A minibinder against glycerophosphodiester phosphodiesterase

The target, glycerophosphodiester phosphodiesterase from an Acidimicrobiia bacterium: MLTVPQDTFLIFGHRGASAHARENTREAIEVAAAQGAHGVELDVRRTADGELVVHHDSVVAGLGPIIEHTAGELRRHDPELLGFAEAMGACGDLIVNIEIKNFDTDPDFDPDDTVAAEVVAWVHEHGWEDRVIISSFNHATVDHIRHLSGAIATGQLILPGADAAKQLLHAHLRGHQALNPHLTSLTDPAELSAVAAGLDMWLVAWTVDDPETIRGLRSSGFTGIITNDPAGATAAVST

The starting binder, 77 residues long: MLTLIEKIRLIFETEGVTAEEMEERVRILRAENEAIGKPSALDRALLRFAEQIYARMKNGKFSPAYLEGLDDLDDNQ

Predicted starting complex, target first:
Amino acid sequence: MLTVPQDTFLIFGHRGASAHARENTREAIEVAAAQGAHGVELDVRRTADGELVVHHDSVVAGLGPIIEHTAGELRRHDPELLGFAEAMGACGDLIVNIEIKNFDTDPDFDPDDTVAAEVVAWVHEHGWEDRVIISSFNHATVDHIRHLSGAIATGQLILPGADAAKQLLHAHLRGHQALNPHLTSLTDPAELSAVAAGLDMWLVAWTVDDPETIRGLRSSGFTGIITNDPAGATAAVST
Amino acid sequence: MLTLIEKIRLIFETEGVTAEEMEERVRILRAENEAIGKPSALDRALLRFAEQIYARMKNGKFSPAYLEGLDDLDDNQ
Repeated sequence: MLTVPQDTFLIFGHRGASAHARENTREAIEVAAAQGAHGVELDVRRTADGELVVHHDSVVAGLGPIIEHTAGELRRHDPELLGFAEAMGACGDLIVNIEIKNFDTDPDFDPDDTVAAEVVAWVHEHGWEDRVIISSFNHATVDHIRHLSGAIATGQLILPGADAAKQLLHAHLRGHQALNPHLTSLTDPAELSAVAAGLDMWLVAWTVDDPETIRGLRSSGFTGIITNDPAGATAAVST
Repeated sequence: MLTLIEKIRLIFETEGVTAEEMEERVRILRAENEAIGKPSALDRALLRFAEQIYARMKNGKFSPAYLEGLDDLDDNQ
């Protein structure tokens, strides 16, 4: 299972270094590594022919829903679109936060958690259990991943306005390692960090780009951040 | 003294639990914090959440959705 080194504040590039390169591309991943990120956060979806691809939205502009097209059709339309295995290979030694998109309002809503099961199987097949955390806004999906594997770290993403301390308690009971709160939900970061420490839980906030906010979260005892700007985040914590 | 997992289960295991039973769970958690003397942030959060669940049960407004965080915004008022 993934572990966080002592005295390390983790910097995850949001869809790679998305402030500096096109999100969810090879370049965005490579730039994040060059800028000193410890990891990247990537979004996973499934194609019509059952391939996993890296893309935030369920719909590709000018083409339509990813679930309705083959990987080949998608790549002919968008040559920079990465396959999941290809994206994982591009990460090199980076930690990877794999986000499973599973909203019931999306055309690719996956009530059977097929994408999650395929990601779990891929992680085990390639021996990546110590380098990956799998996260989702879909609570049932994260629970299902925990059921499928005791060896892969899991994170619960929470929406703005949620009670983050309550969500920490809930995530702990269900066997998750991380809570991923929205930046705007952090009314008392030091208090939240103290609760998380009492639970042996990780806190990784999203999406944090402001240098003063980054320094504040680090000094409050947060585990890390998801940022569009790994260069700015690295500079903020180096001082 | 209850273990951490026993305290969390007192809060989250609510199926078939009456408001009166939840009130007793709140009393237990409050007594644990008093015995500590200087309760941690976690000890205080456990009690606060149990009190929120009890208040919802007492008023007939508790549902499993509350435990899943689906209506967390109602508790920020």

The site lay mainly on two helical stretches of the target. One carried Lys166, Leu169, His170, His172 and Leu173, and the other Ala194, Val195, Gly198 and Leu199. Together they offered a largely nonpolar surface, with charge supplied by Lys166, Arg174, Glu191 and the loop residue Asp163. The binder met the nonpolar part with its first and third helices, while its fourth and fifth lay near target Lys166 and the preceding loop.

All structures and binding outcomes here were predicted by a model, and none was measured. Each mutant was compared with the parent sequence, meaning the best design up to that point.

The first mutation, F49W, enlarged a ring in the binder's third helix that rested against target Lys166 and Leu169. It was predicted to be severely damaging, and the parent sequence was kept. The model could no longer place the binder with confidence, which suggested that the indole of tryptophan was too bulky for this spot.

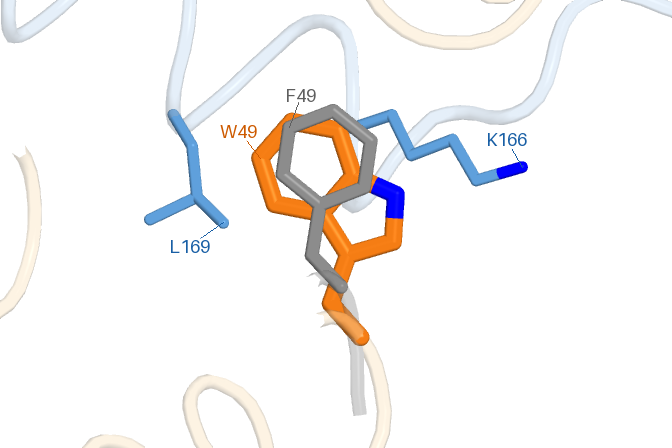
F49W beside target Lys166 and Leu169, with the old side chain in gray, the new one in orange and target residues in blue. Throughout, dashed lines are the polar contacts of just the one model drawn; the text follows the consensus of the predictions, so the two can differ.

L42K put a charge in the third helix, where binder Leu42 had nestled against target Val195, Gly198 and Leu199. The calculation strongly disfavored it. No reliable binding arrangement emerged, probably because lysine would have to shed water against a nonpolar patch that offered its charge nothing in return.

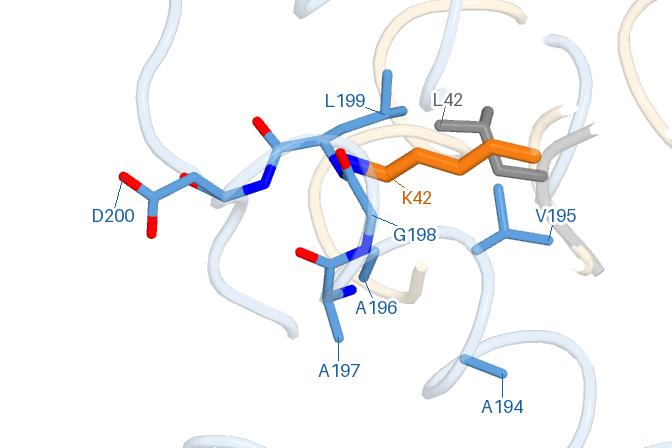
L42K, laid onto the parent's pose, with target residues including Val195, Gly198 and Leu199.

In the first helix, I8V removed one carbon from a side chain that touched target His172 and Leu173. This was predicted to be damaging. Valine reached Leu173 but not His172, and binder Leu4 lost its contact with target Leu199. The shorter side chain apparently left this helix less well seated.

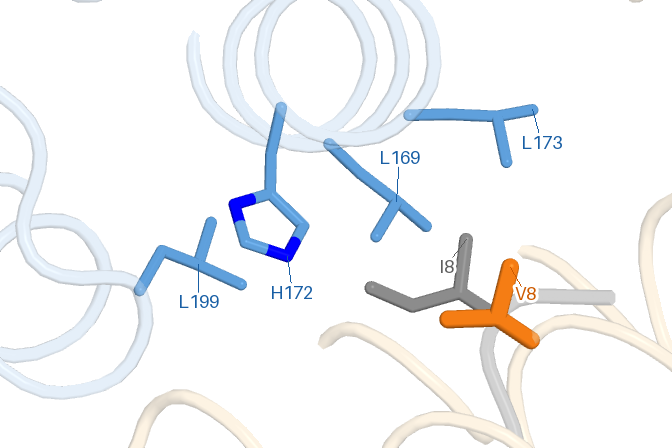
I8V with target Leu169, His172, Leu173 and Leu199.

One turn away, L4F replaced a leucine that lay against target Leu199. The mutation was predicted to be tolerated, with no real gain, and was not carried forward. Phenylalanine touched target His172 as well as Leu199, while binder Ile8 gained target Leu169 and binder Ala41 gained target Val195. More contact did not by itself make a better design.

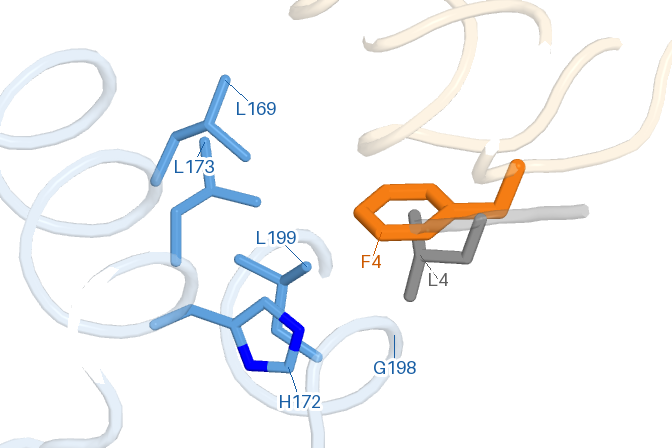
L4F with target Leu169, His172, Leu173, Gly198 and Leu199.

L46M changed a third-helix leucine in contact with target Leu169. The calculation favored this mutant, and it became the parent sequence. Methionine kept the same partner, while binder Ile8 now reached target Leu169 and binder Phe12 reached target Lys166. An unbranched, flexible side chain may have let the neighboring first helix settle closer to the target.

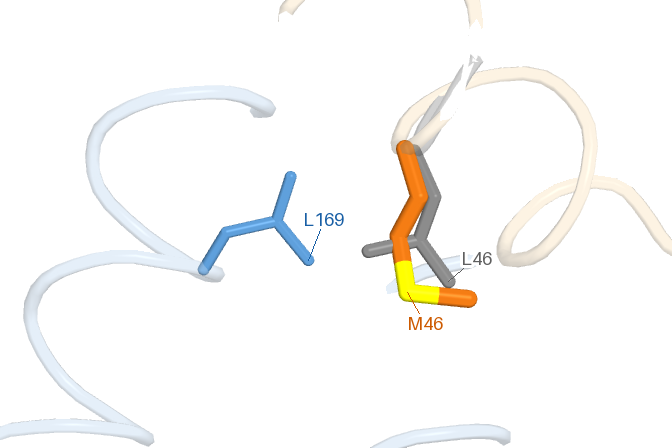
L46M with target Leu169.

Y66D exchanged an aromatic ring for a short acid in the fourth helix, where binder Tyr66 formed a hydrogen bond through its backbone to target Lys166. The change was disfavored by the calculation. Aspartate preserved that bond, but binder Phe12 lost Lys166, and the backbone of binder Leu67 lost its hydrogen bond to target His170. The ring may therefore have helped to position the surrounding interface.

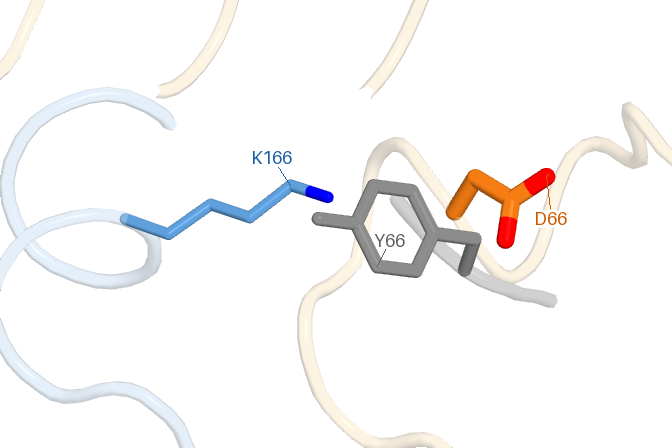
Y66D with target Lys166.

Also in the fourth helix, E68F removed a glutamate that formed a salt bridge with target Arg174. The prediction was essentially unchanged, so Glu68 stayed. Phenylalanine leaned on target His170, while the contact of binder Phe12 with target Lys166 and the bond from binder Leu67 to His170 disappeared. New packing plausibly offset what was lost.

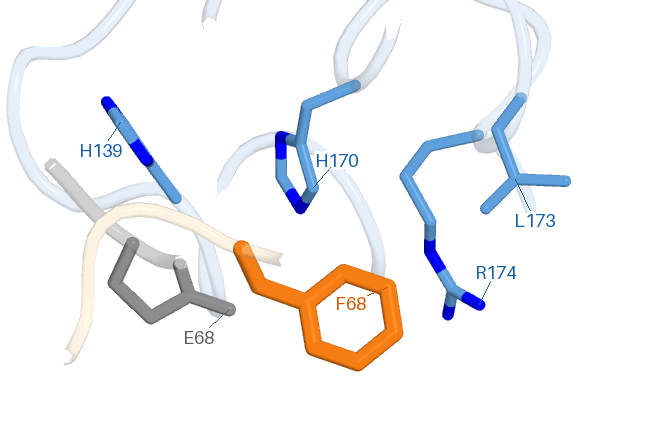
E68F with target His139, His170, Leu173 and Arg174.

L73N placed a polar amide in the fifth helix, at a leucine that touched Gly161 in the target's loop. It was predicted to be tolerated, and the parent sequence was retained. Asparagine found no lasting partner, and the links from binder Leu67 to target His170 and from binder Glu68 to target Arg174 were lost. These contacts, like that of the leucine, seemed dispensable.

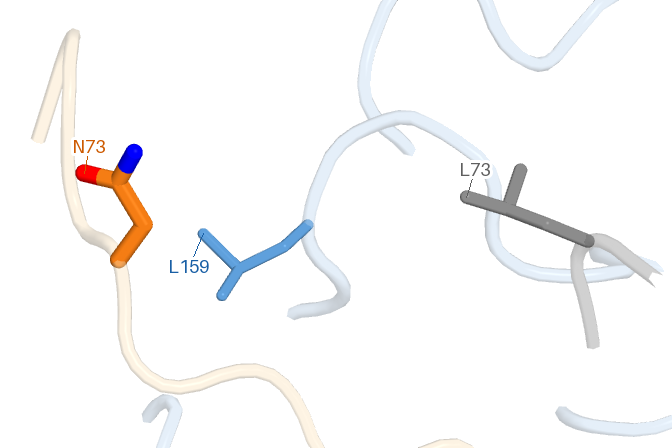
L73N, with the parent laid onto the mutant's pose, near target Leu159.

Its neighbor, binder Asp72, formed a salt bridge with target Lys166 and a hydrogen bond to the backbone of target Asp163. D72L, which substituted a nonpolar side chain of similar shape, was predicted to be damaging. Leucine made no persistent contact with the target. Both interactions had depended on the carboxylate, and their loss was the likely cost.

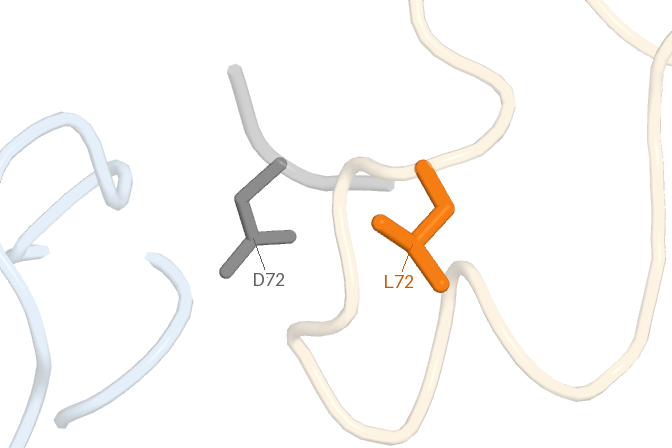
D72L, with the parent laid onto the mutant's pose and no target residue close enough to be drawn.

L42Y introduced an aromatic ring where binder Leu42 met target Val195, Gly198 and Leu199. The predicted damage was severe, and the model found no convincing placement for the binder. Tyrosine and lysine are both longer than leucine and end in polar groups, so this patch appeared to need a compact, fully nonpolar partner.

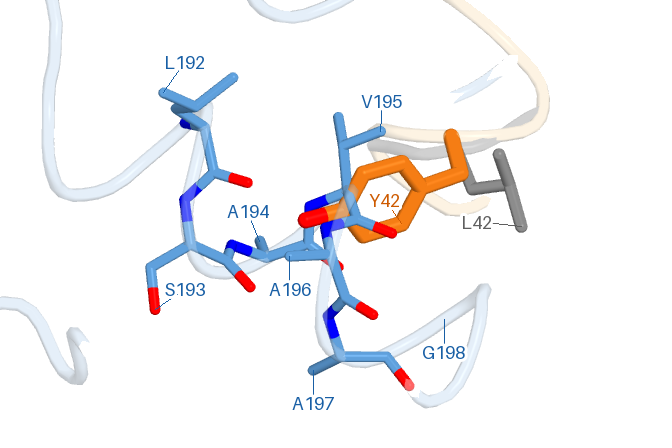
L42Y, laid onto the parent's pose, with the target stretch from Leu192 to Gly198.

F12Y added a hydroxyl to a first-helix ring that sat among target Lys166, Leu169, His170 and Leu173. The calculation disfavored it. Tyrosine kept Leu169 and Leu173 and formed a hydrogen bond to the backbone of Lys166, but no longer packed against Lys166 or His170. The new bond probably did not repay the disturbed fit of the ring.

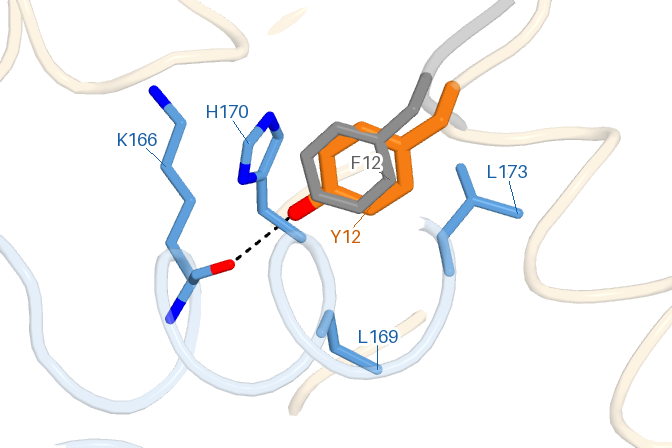
F12Y with target Lys166, Leu169, His170 and Leu173.

D72F put a large nonpolar ring in place of the aspartate that engaged target Lys166 and the backbone of Asp163. This mutant was predicted to be damaging. Phenylalanine had no stable hold on the target, and binder Leu67 lost its bond to target His170. As with leucine, hydrophobic surface seemed a poor substitute for a well-placed charge.

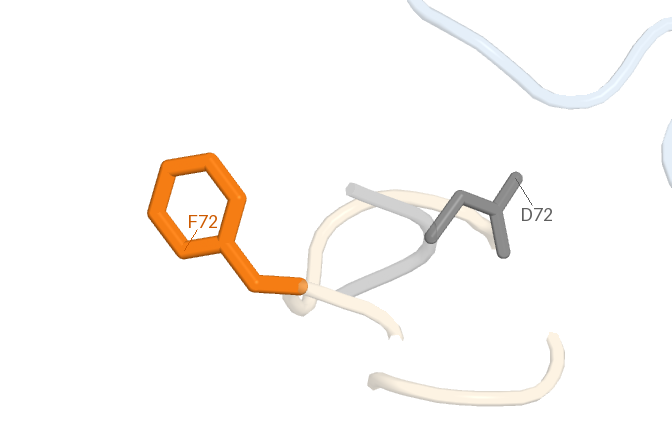
D72F, with the parent laid onto the mutant's pose and no target residue within drawing distance.

I8L moved the branch point of a side chain that by now touched target Leu169, His172 and Leu173. It was predicted to be advantageous and joined L46M in the parent sequence. Leucine kept the same partners, binder Leu4 gained target His172, and binder Arg48 lost its salt bridge with target Asp163. These contacts did not clearly explain the gain. Valine and isoleucine both branch next to the backbone, so leucine may have suited the helix better while keeping the reach that valine lacked.

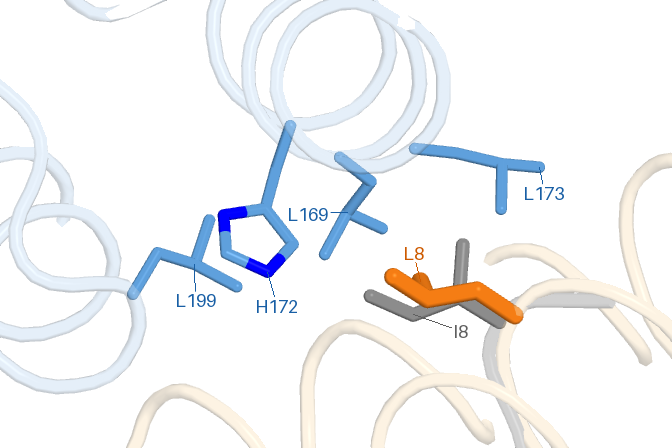
I8L with target Leu169, His172, Leu173 and Leu199.

L4T placed a smaller, more polar residue where binder Leu4 now contacted target His172 and Leu199. The calculation favored the change, and it was carried forward. Threonine only grazed Leu199, so added packing could not account for the result. Since phenylalanine had brought no benefit either, hydrophobic bulk seemed unnecessary at this position.

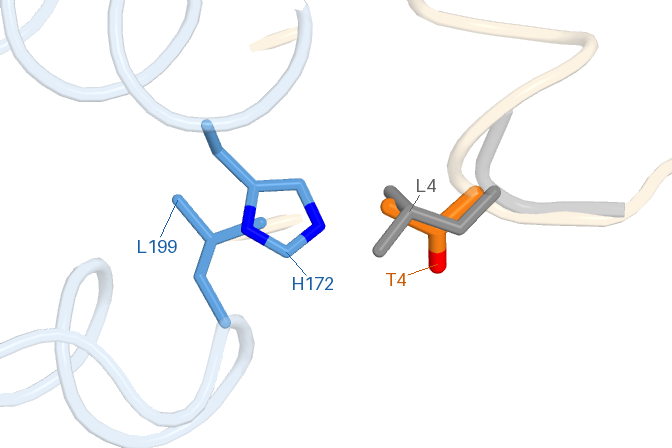
L4T with target His172 and Leu199.

F49V shrank a side chain that, in this parent sequence, lay against target Asp163, Ala165, Lys166 and Leu169. The mutation was predicted to be advantageous and entered the parent sequence. Valine kept Lys166 and Leu169. Binder Arg48 recovered its salt bridge with target Asp163 and binder Tyr66 packed against Lys166, although the backbone of binder Glu68 lost a hydrogen bond to target Gln167. Removing the ring probably made room for its neighbors to engage.

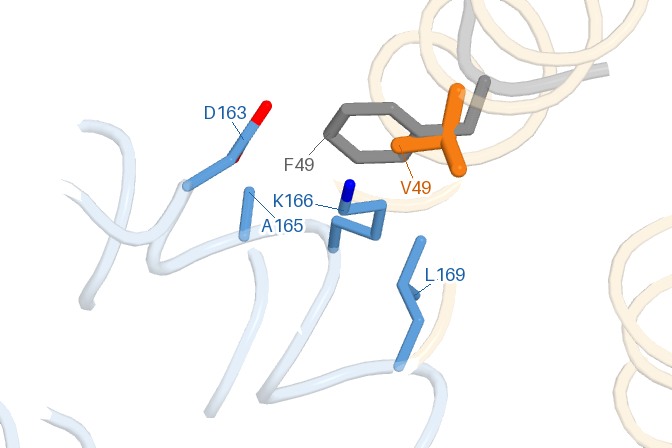
F49V with target Asp163, Ala165, Lys166 and Leu169.

V49W then put tryptophan in place of the valine touching target Lys166 and Leu169. It was heavily disfavored by the calculation. Tryptophan kept both partners and extended to target Asp163, whose salt bridge with binder Arg48 was lost. Crowding would explain the whole series at this position, with valine ahead of phenylalanine and tryptophan far behind in both backgrounds.

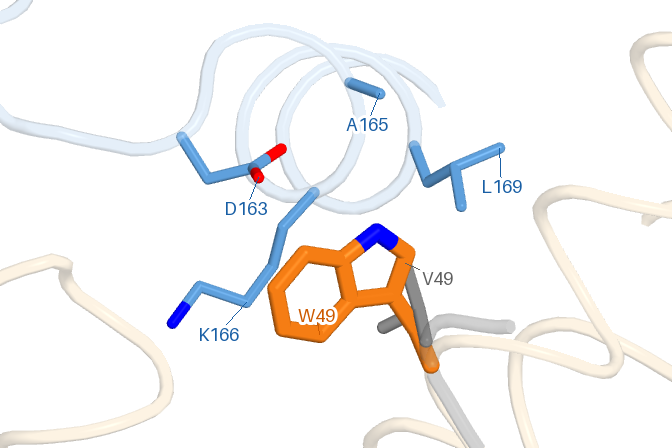
V49W with target Asp163, Ala165, Lys166 and Leu169.

F12W enlarged the binder ring lying among target Lys166, Leu169, His170 and Leu173. This was predicted to be highly damaging. Tryptophan lost Leu169 while retaining the other partners. Taken with the tyrosine mutant, this suggested a space closely matched to a plain phenyl ring, with little allowance for extra size or polarity.

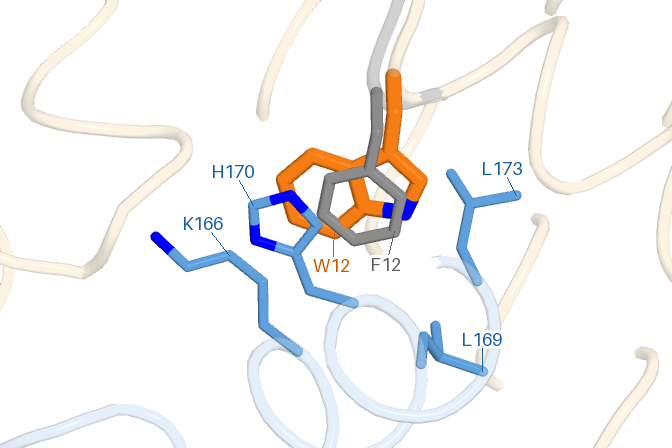
F12W with target Lys166, Leu169, His170 and Leu173.

I5D introduced an acid into the first helix, at an isoleucine that only brushed target His172 and Leu173. The calculation strongly disfavored it, and the binder could not be placed reliably. So slight a contact hardly explained so large an effect. Aspartate is a poor helix former, and it may have disrupted the helix or its packing within the binder.

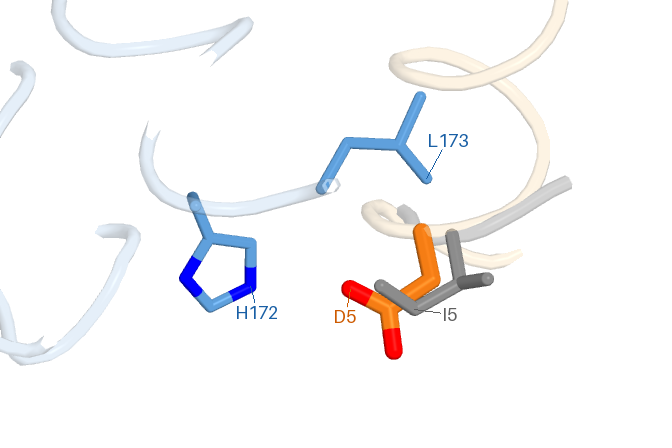
I5D, laid onto the parent's pose, with target His172 and Leu173.

The best design overall carried L4T/I8L/L46M/F49V. It was strongly favored over the starting binder by the calculation, and its interface was predicted with confidence.

Its sequence was: MLTTIEKLRLIFETEGVTAEEMEERVRILRAENEAIGKPSALDRAMLRVAEQIYARMKNGKFSPAYLEGLDDLDDNQ

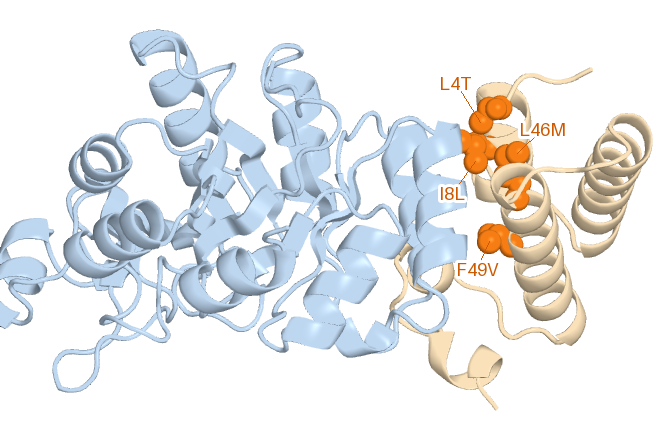
The final complex, with the target in pale blue, the binder in pale orange and the side chains changed by L4T/I8L/L46M/F49V as orange spheres.

For this target, the predictions favored closely fitted nonpolar side chains around Leu169 and Leu173. The binder supplied them with leucine at position 8, phenylalanine at 12, methionine at 46 and a small valine at 49. Against the target stretch from Ala194 to Leu199, the preferred residue was the compact binder Leu42, flanked by Ala41 and Ala45. Among the polar contacts, the best supported was that of binder Asp72 with target Lys166 and the backbone of Asp163. Binder Arg44 and Arg48 formed salt bridges with target Glu191 and Asp163, respectively, but neither arginine was mutated.

Binder positions 68 and 73 each tolerated the replacement tried, and position 4 did best with threonine. The predictions argued against tryptophan at 12 or 49, tyrosine at 12, a long polar-tipped residue at 42, a shortened side chain at 8, nonpolar residues at 72, and aspartate in place of Ile5 or Tyr66. Overall, they favored side chains of fitting size and polarity over those that simply touched more of the target.